Interviewer: The surface this nanobody covers is a helical face and adjoining loops of SoxR, a redox-sensitive bacterial transcriptional activator.

The target sequence is: MPQIPEKIHELTVGQVAARSGAAVSALHFYESKGLISSRRTAGNQRRYSRDTLRRVAFVRAAQRVGIPLATIRAALAELPEERTP

The starting binder is: QVQLVETGGGLVQPGGSLRLSCAASGFISDILATGWARQVPGKGLEWVSYIYEGGTKLYQDSVKGRFTISRDNAKSTVYLQMNSLKPEDTAVYYCATITYDSSRYDATVSWGQGTQVTVSS

Predicted structure:
Amino acid sequence: MPQIPEKIHELTVGQVAARSGAAVSALHFYESKGLISSRRTAGNQRRYSRDTLRRVAFVRAAQRVGIPLATIRAALAELPEERTP
Amino acid sequence: QVQLVETGGGLVQPGGSLRLSCAASGFISDILATGWARQVPGKGLEWVSYIYEGGTKLYQDSVKGRFTISRDNAKSTVYLQMNSLKPEDTAVYYCATITYDSSRYDATVSWGQGTQVTVSS
């Protein structure tokens, strides 16, 4: 099976937006609120892990059930003792 | 499609306790969170408590210290222990689950039928 380099699994903000259905402005807003995070390339471009797609999907669904963003942020910032990556 | 069945509602006096159960069945995939919202008479739907896939528990401020959410994965069931109940807790309580579809990068919310909780002297 071909070996996939680690960097191929990273996403641009446009790729996250296209796949998640969230607008780029919403993704920047989520990042500014600590709900998602990125790293910077040598060219100062944001890159996101594939796990970001799962977090964005959760944040959007949690908002639909009425959970405030501040509460979502607080929960996502905690690392539960029994959490498995 | 996941199916959710709530049980445990009823009539209780102020200060009393109830335990709600939400049993999940059918096609159960990648669950991100399961929890409870309530429909208070004359008001919209409001969230109560959710348990996140990693075990983190979320509580609305008005229920913190009185309500405890827990999960039994072997039974595919989430519980809400409601202690020190007040008349303002009177509502229809709905179980909800947020599931993730990694092939579509999308999450959906499924709802149960609701169970009535009435707190009255």

What is that surface like?

Designer: It is a hydrophobic patch around SoxR's F58, A61, V65 and I67, bordered by charged residues such as R54 and R64. All structures and outcomes here are computed, so they are plausible but untested. Mutations are always in the binder, numbered sequentially rather than by an antibody scheme, and the partners I name are SoxR's.

Interviewer: The first round is G54L/Y105W. G54 in CDR2 has no stable partner, while Y105 in CDR3 lies against R19 and L53 and hydrogen-bonds to R50. What happens?

Designer: The ranking is essentially unchanged, so the starting design remains the current lead. Tryptophan keeps R19 and L53 but loses the hydrogen bond, and leucine only grazes L79 and R83.

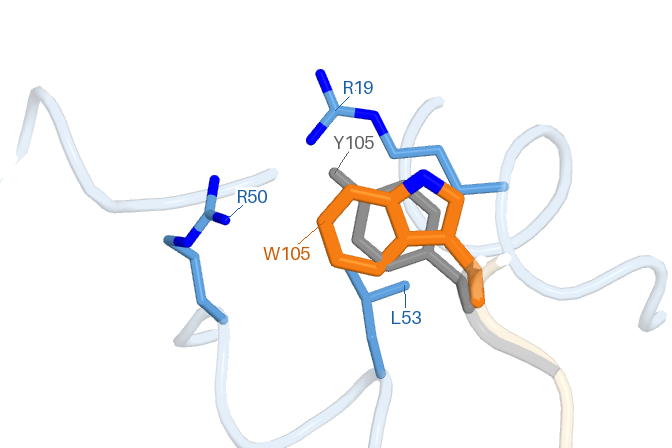
Y105W near target R19, R50 and L53, with the old side chain gray, the new one orange and target residues blue. Here and below, any dashes link polar atoms that lie close in one sampled model; a bond that most other predictions lack is treated as absent in the text.

Interviewer: And L32I/Y100H? L32 in CDR1 rests on R54 and F58, and Y100 in CDR3 on R54 and A57.

Designer: It ranks worse. Isoleucine keeps only F58 and histidine finds no lasting contact, so uncovering R54 may be the cost.

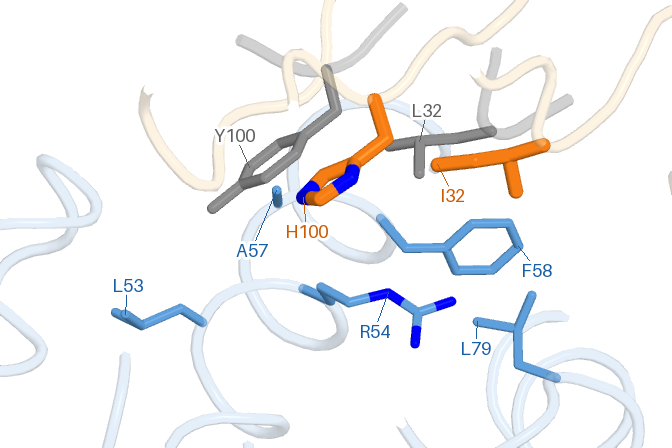
L32I/Y100H with target R54, A57 and F58.

Interviewer: L32Y/Y50L changes that leucine along with Y50 in CDR2, which covers V65 and I67.

Designer: Predicted affinity falls. Tyrosine at 32 reaches F58 and L79, but leucine at 50 only brushes I67, and the salt bridges from binder D30 and E53 to R54 disappear. Either mutation could be responsible.

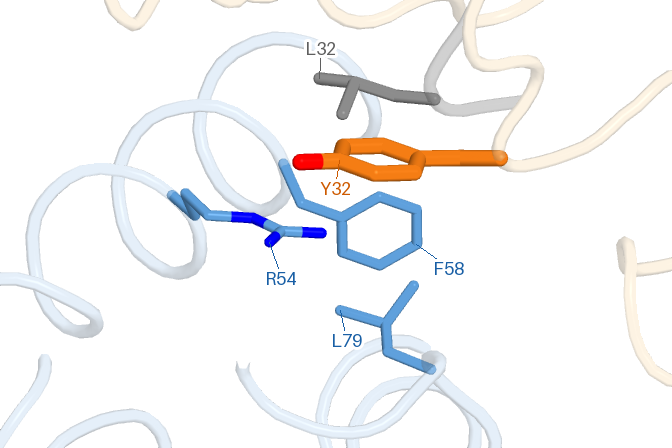
L32Y with target R54, F58 and L79.

Interviewer: What about T56V/D106T? T56 in CDR2 touches A75, and D106 in CDR3 skims A57.

Designer: The pair is predicted to bind more tightly and becomes the current lead. Valine contacts A75, E78 and L79, while T106 still skims A57. Swapping a hydroxyl for a methyl plausibly suits that largely nonpolar spot, though the mutations aren't tested separately.

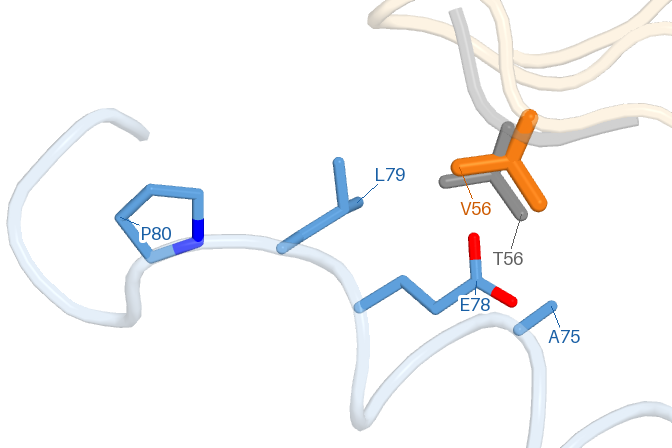
T56V with target A75, E78 and L79.

Interviewer: V56T/Y105D restores the threonine and replaces the ring beside R19, R50 and L53.

Designer: That ranks lower. T56 keeps only E78, and aspartate forms a salt bridge with R19 but gives up L53 and R50. An exposed charge pair apparently cannot repay the lost packing.

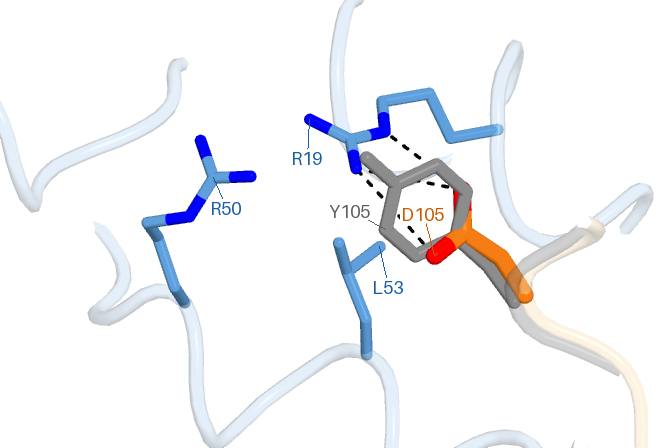
Y105D with target R19, R50 and L53.

Interviewer: Y100W enlarges the ring on R54 and A57. How does it fare?

Designer: It is computed to be unfavorable. Tryptophan keeps both partners and adds L53, so the contacts don't explain the decline.

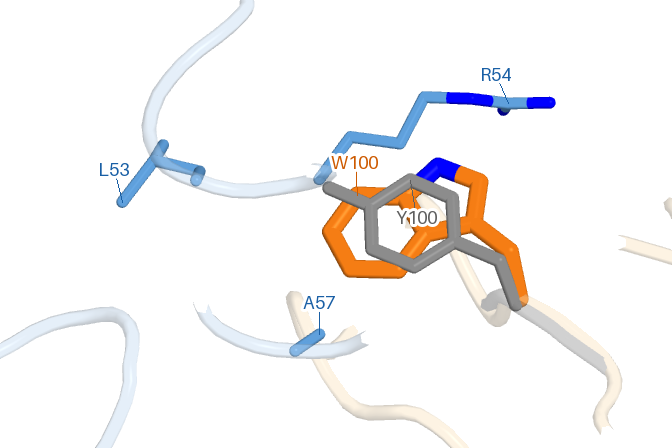
Y100W with target L53, R54 and A57.

Interviewer: Next is A107Y in CDR3. The alanine sits against A57, and its backbone hydrogen-bonds to R64.

Designer: Predicted affinity falls sharply. Tyrosine reaches A57, R60 and A61 and hydrogen-bonds to R60, but the R64 bond goes. Binder V56 also loses E78 and L58 loses T71, suggesting that the bulk shifts the whole nanobody.

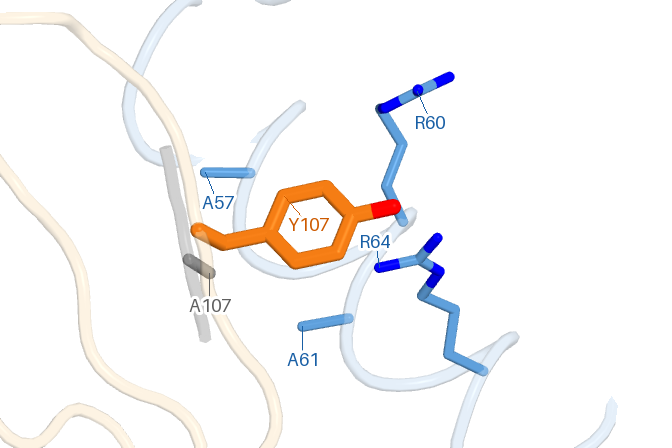
A107Y with target A57, R60, A61 and R64.

Interviewer: V109A shortens a CDR3 side chain lying on A61 and V65.

Designer: The design is predicted to bind more weakly. Alanine scarcely reaches V65, probably leaving a gap over the hydrophobic patch.

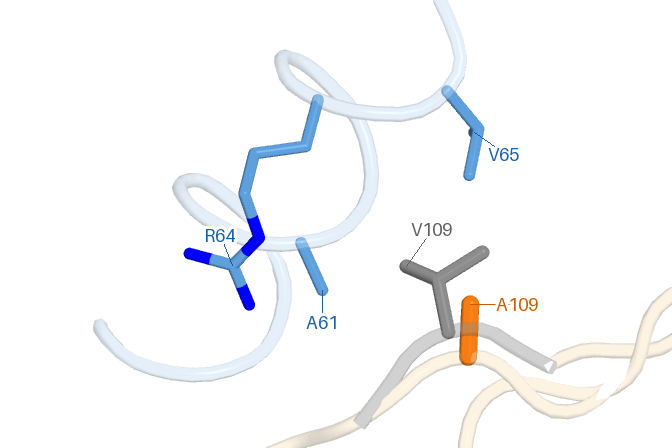
V109A with target A61, R64 and V65.

Interviewer: And lengthening that valine with V109I?

Designer: It ranks level with the current lead, which stays. Isoleucine holds A61 and V65 and adds R64, but binder A107 loses its backbone bond to R64, perhaps an even trade.

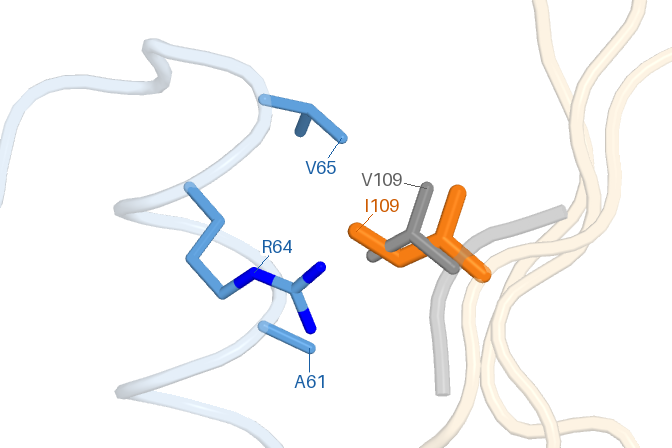
V109I with target A61, R64 and V65.

Interviewer: L32G/T108V removes the side chain on R54 and F58 and alters a CDR3 residue that grazes R64.

Designer: It ranks far worse. Glycine hardly meets F58, V108 has no stable partner, and binder Y52 comes away from F58, L76 and L79. L32 may help support the neighboring packing.

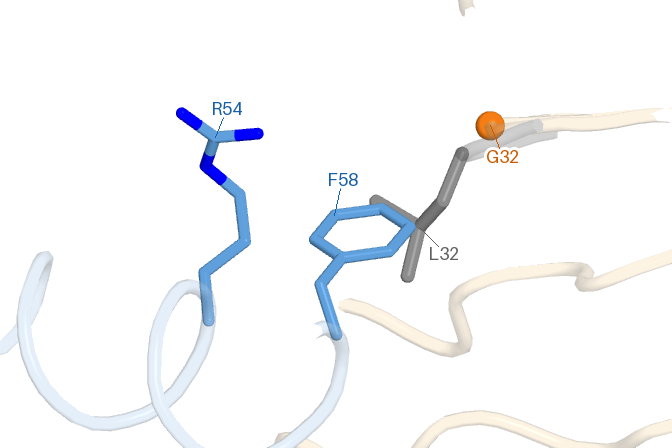
L32G with target R54 and F58.

Interviewer: What of L32Q/I98L? Besides that leucine, it changes I98 in CDR3, which contacts F58 and A61.

Designer: Predicted binding weakens. Glutamine keeps F58 and hydrogen-bonds to R54, but binder D30 loses its salt bridge. L98 lies on A61, A62 and V65, away from F58, so poorer coverage of that ring may contribute.

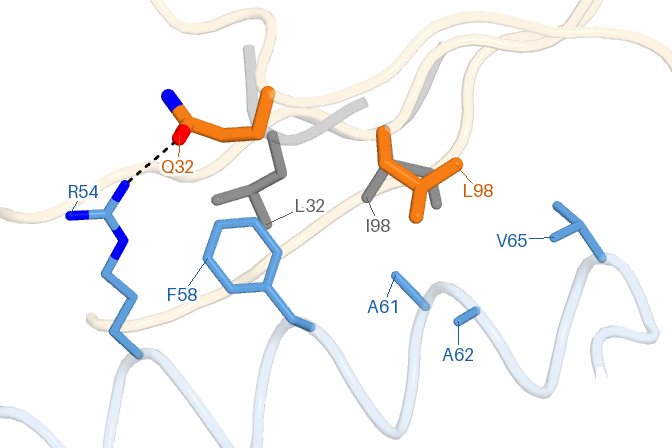
L32Q/I98L with target R54, F58, A61, A62 and V65.

Interviewer: Y52L replaces the CDR2 ring that touches F58, L76 and L79.

Designer: It ranks higher and takes over as the current lead. Leucine keeps only F58, while binder L32 gains P85. Perhaps the smaller side chain lets the surfaces settle together, but the contacts alone don't show why.

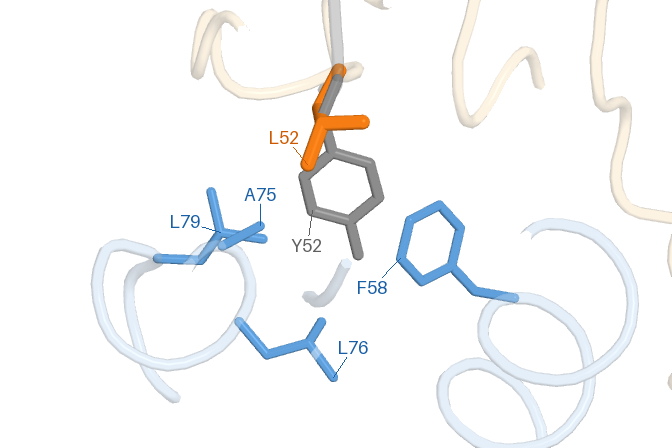
Y52L with target F58, L76 and L79.

Interviewer: Now L32V/V56T, with L32 on R54, F58 and P85, and V56 on A75, E78 and L79.

Designer: This combination is computed to be unfavorable. V32 holds only F58, and T56 just brushes E78. Both rounds that restore threonine decline, which supports valine at 56 without proving its role.

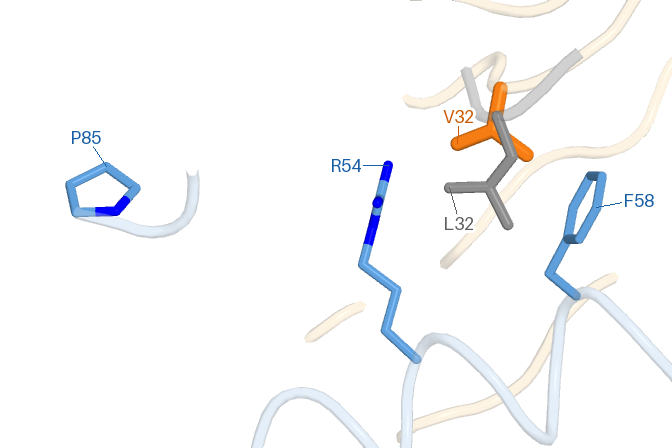
L32V with target R54, F58 and P85.

Interviewer: L32V/R104G pairs the same leucine mutation with one in CDR3, where R104 lightly touches R19.

Designer: Predicted affinity rises, making this the current lead. V32 contacts F58 and P85. G104 hydrogen-bonds to R54 through its backbone, and binder Y100 and Y50 bond to the backbones of R54 and V65, respectively. The D30 and E53 salt bridges vanish. Glycine may let the loop fit closer while removing a positive charge near target arginines, though its share isn't isolated.

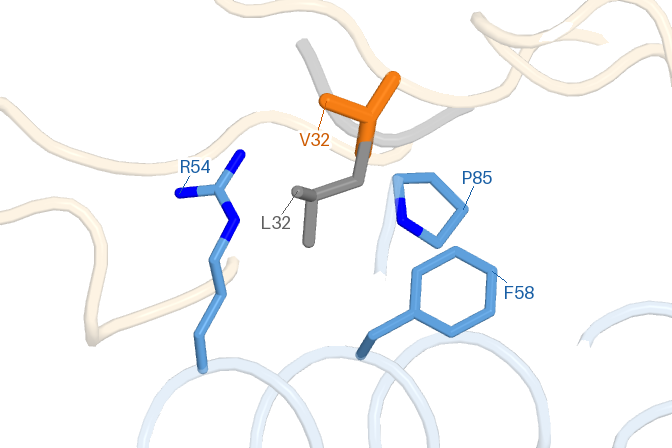
L32V with target R54, F58 and P85.

Interviewer: L58K/Y100E introduces charges. L58 in CDR2 covers I67, T71 and A75, while Y100 rests on R54 and hydrogen-bonds to the backbones of R54 and P85.

Designer: It ranks far lower. Lysine pairs with E78 and glutamate with R54, but the old packing and backbone bonds go. Salt bridges again seem a poor substitute.

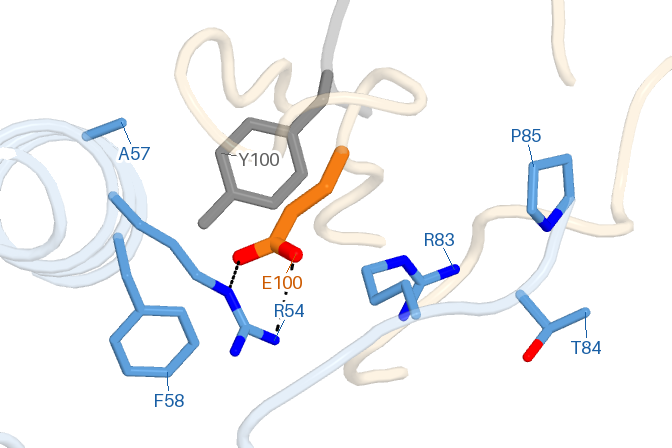
Y100E with target R54, F58 and P85.

Interviewer: V32I adds a carbon to the side chain on F58 and P85.

Designer: Predicted affinity drops steeply. Isoleucine loses P85, and binder V56, L58 and I98 lose A75, I67 and A62, respectively. Its shape probably disturbs the fit well beyond its own site.

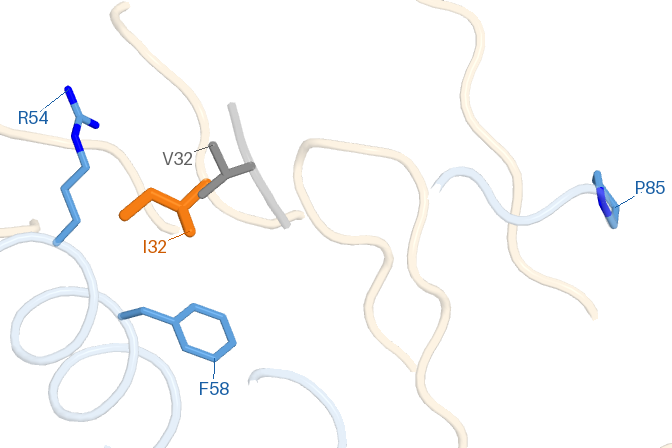
V32I with target R54, F58 and P85.

Interviewer: What does Y100H do alone, replacing the tyrosine that links R54 and P85?

Designer: It ranks worse. Histidine contacts R54, F58 and P85 and keeps the P85 bond, but the bonds from binder positions 100 and 104 to R54 disappear. The shorter ring probably cannot span the site.

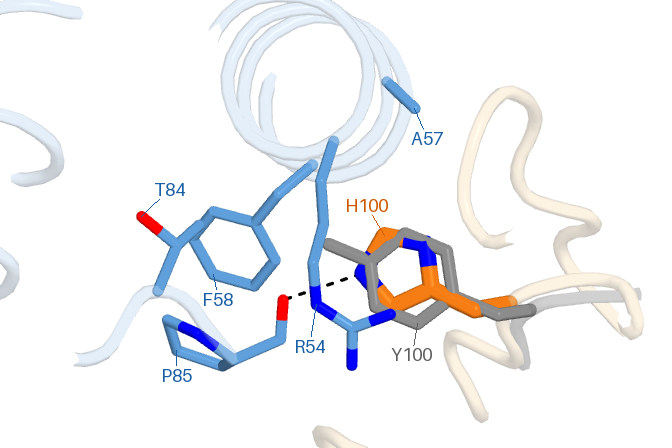
Y100H with target R54, F58 and P85.

Interviewer: Then V32L/V109I, with V32 on F58 and P85, and V109 on A61, R64 and V65.

Designer: It is predicted to bind more weakly. I109 keeps the same partners, while L32 trades P85 for R54. The D30 and E53 salt bridges return, but Y50 and Y100 lose their bonds to the V65 and R54 backbones. Since V109I was neutral earlier, leucine is the likelier cause.

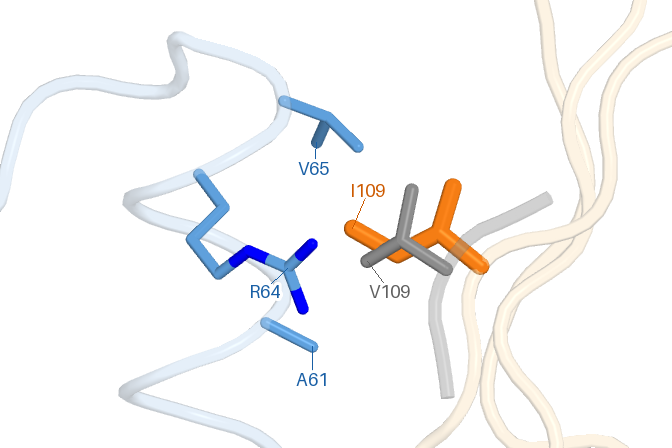
V109I with target A61, R64 and V65.

Interviewer: And Y100R, at that tyrosine between R54 and P85?

Designer: It ranks much lower. Arginine makes no lasting contact, perhaps repelled by R54, and binder V32, V56 and L58 each lose some packing.

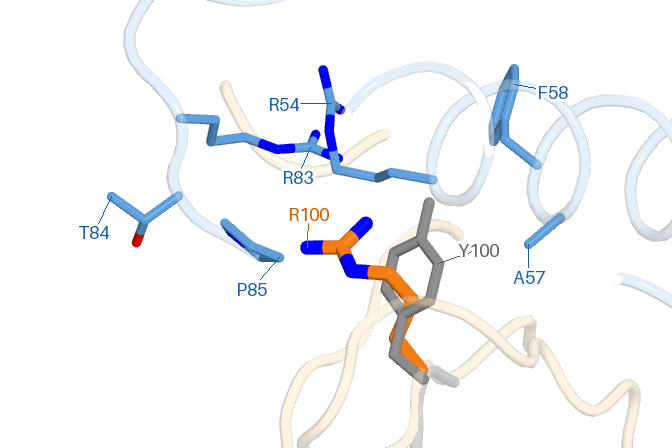
Y100R with target R54, F58 and P85.

Interviewer: Which design is best overall?

Designer: The one carrying L32V/Y52L/T56V/R104G/D106T. It ranks far better than the start, and its interface is predicted with confidence.

Its sequence is: QVQLVETGGGLVQPGGSLRLSCAASGFISDIVATGWARQVPGKGLEWVSYILEGGVKLYQDSVKGRFTISRDNAKSTVYLQMNSLKPEDTAVYYCATITYDSSGYTATVSWGQGTQVTVSS

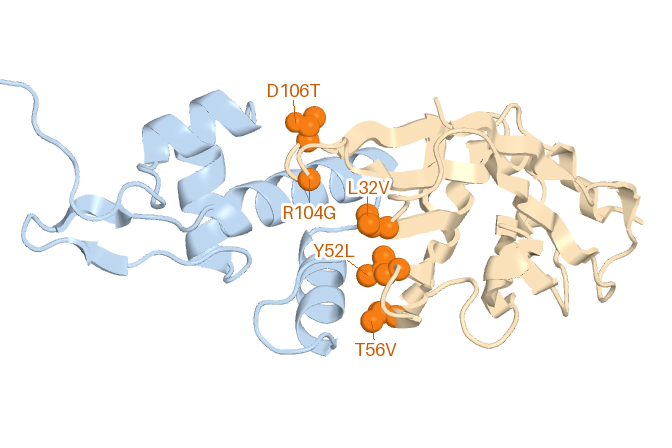
The final complex, with the target pale blue, the binder pale orange and side chains that differ from the start as orange spheres.

Interviewer: So what does this target want from a binder?

Designer: The predictions favor closely fitted nonpolar side chains: V32, L52 and I98 around target F58, V56 and L58 along the helix bearing A75, and valine or isoleucine at 109 over V65. Binder Y50 and the framework residues W47 and W111 cover the stretch from V65 to T71.

At the arginine-rich edge, they favor tyrosine at 100, an aromatic ring at 105, and small residues at 104 and 107, whose backbones bond to R54 and R64. They disfavor bulk at 107, shrinking 109, replacing Y100, enlarging V32 in the final design, and trading packing or backbone hydrogen bonds for salt bridges.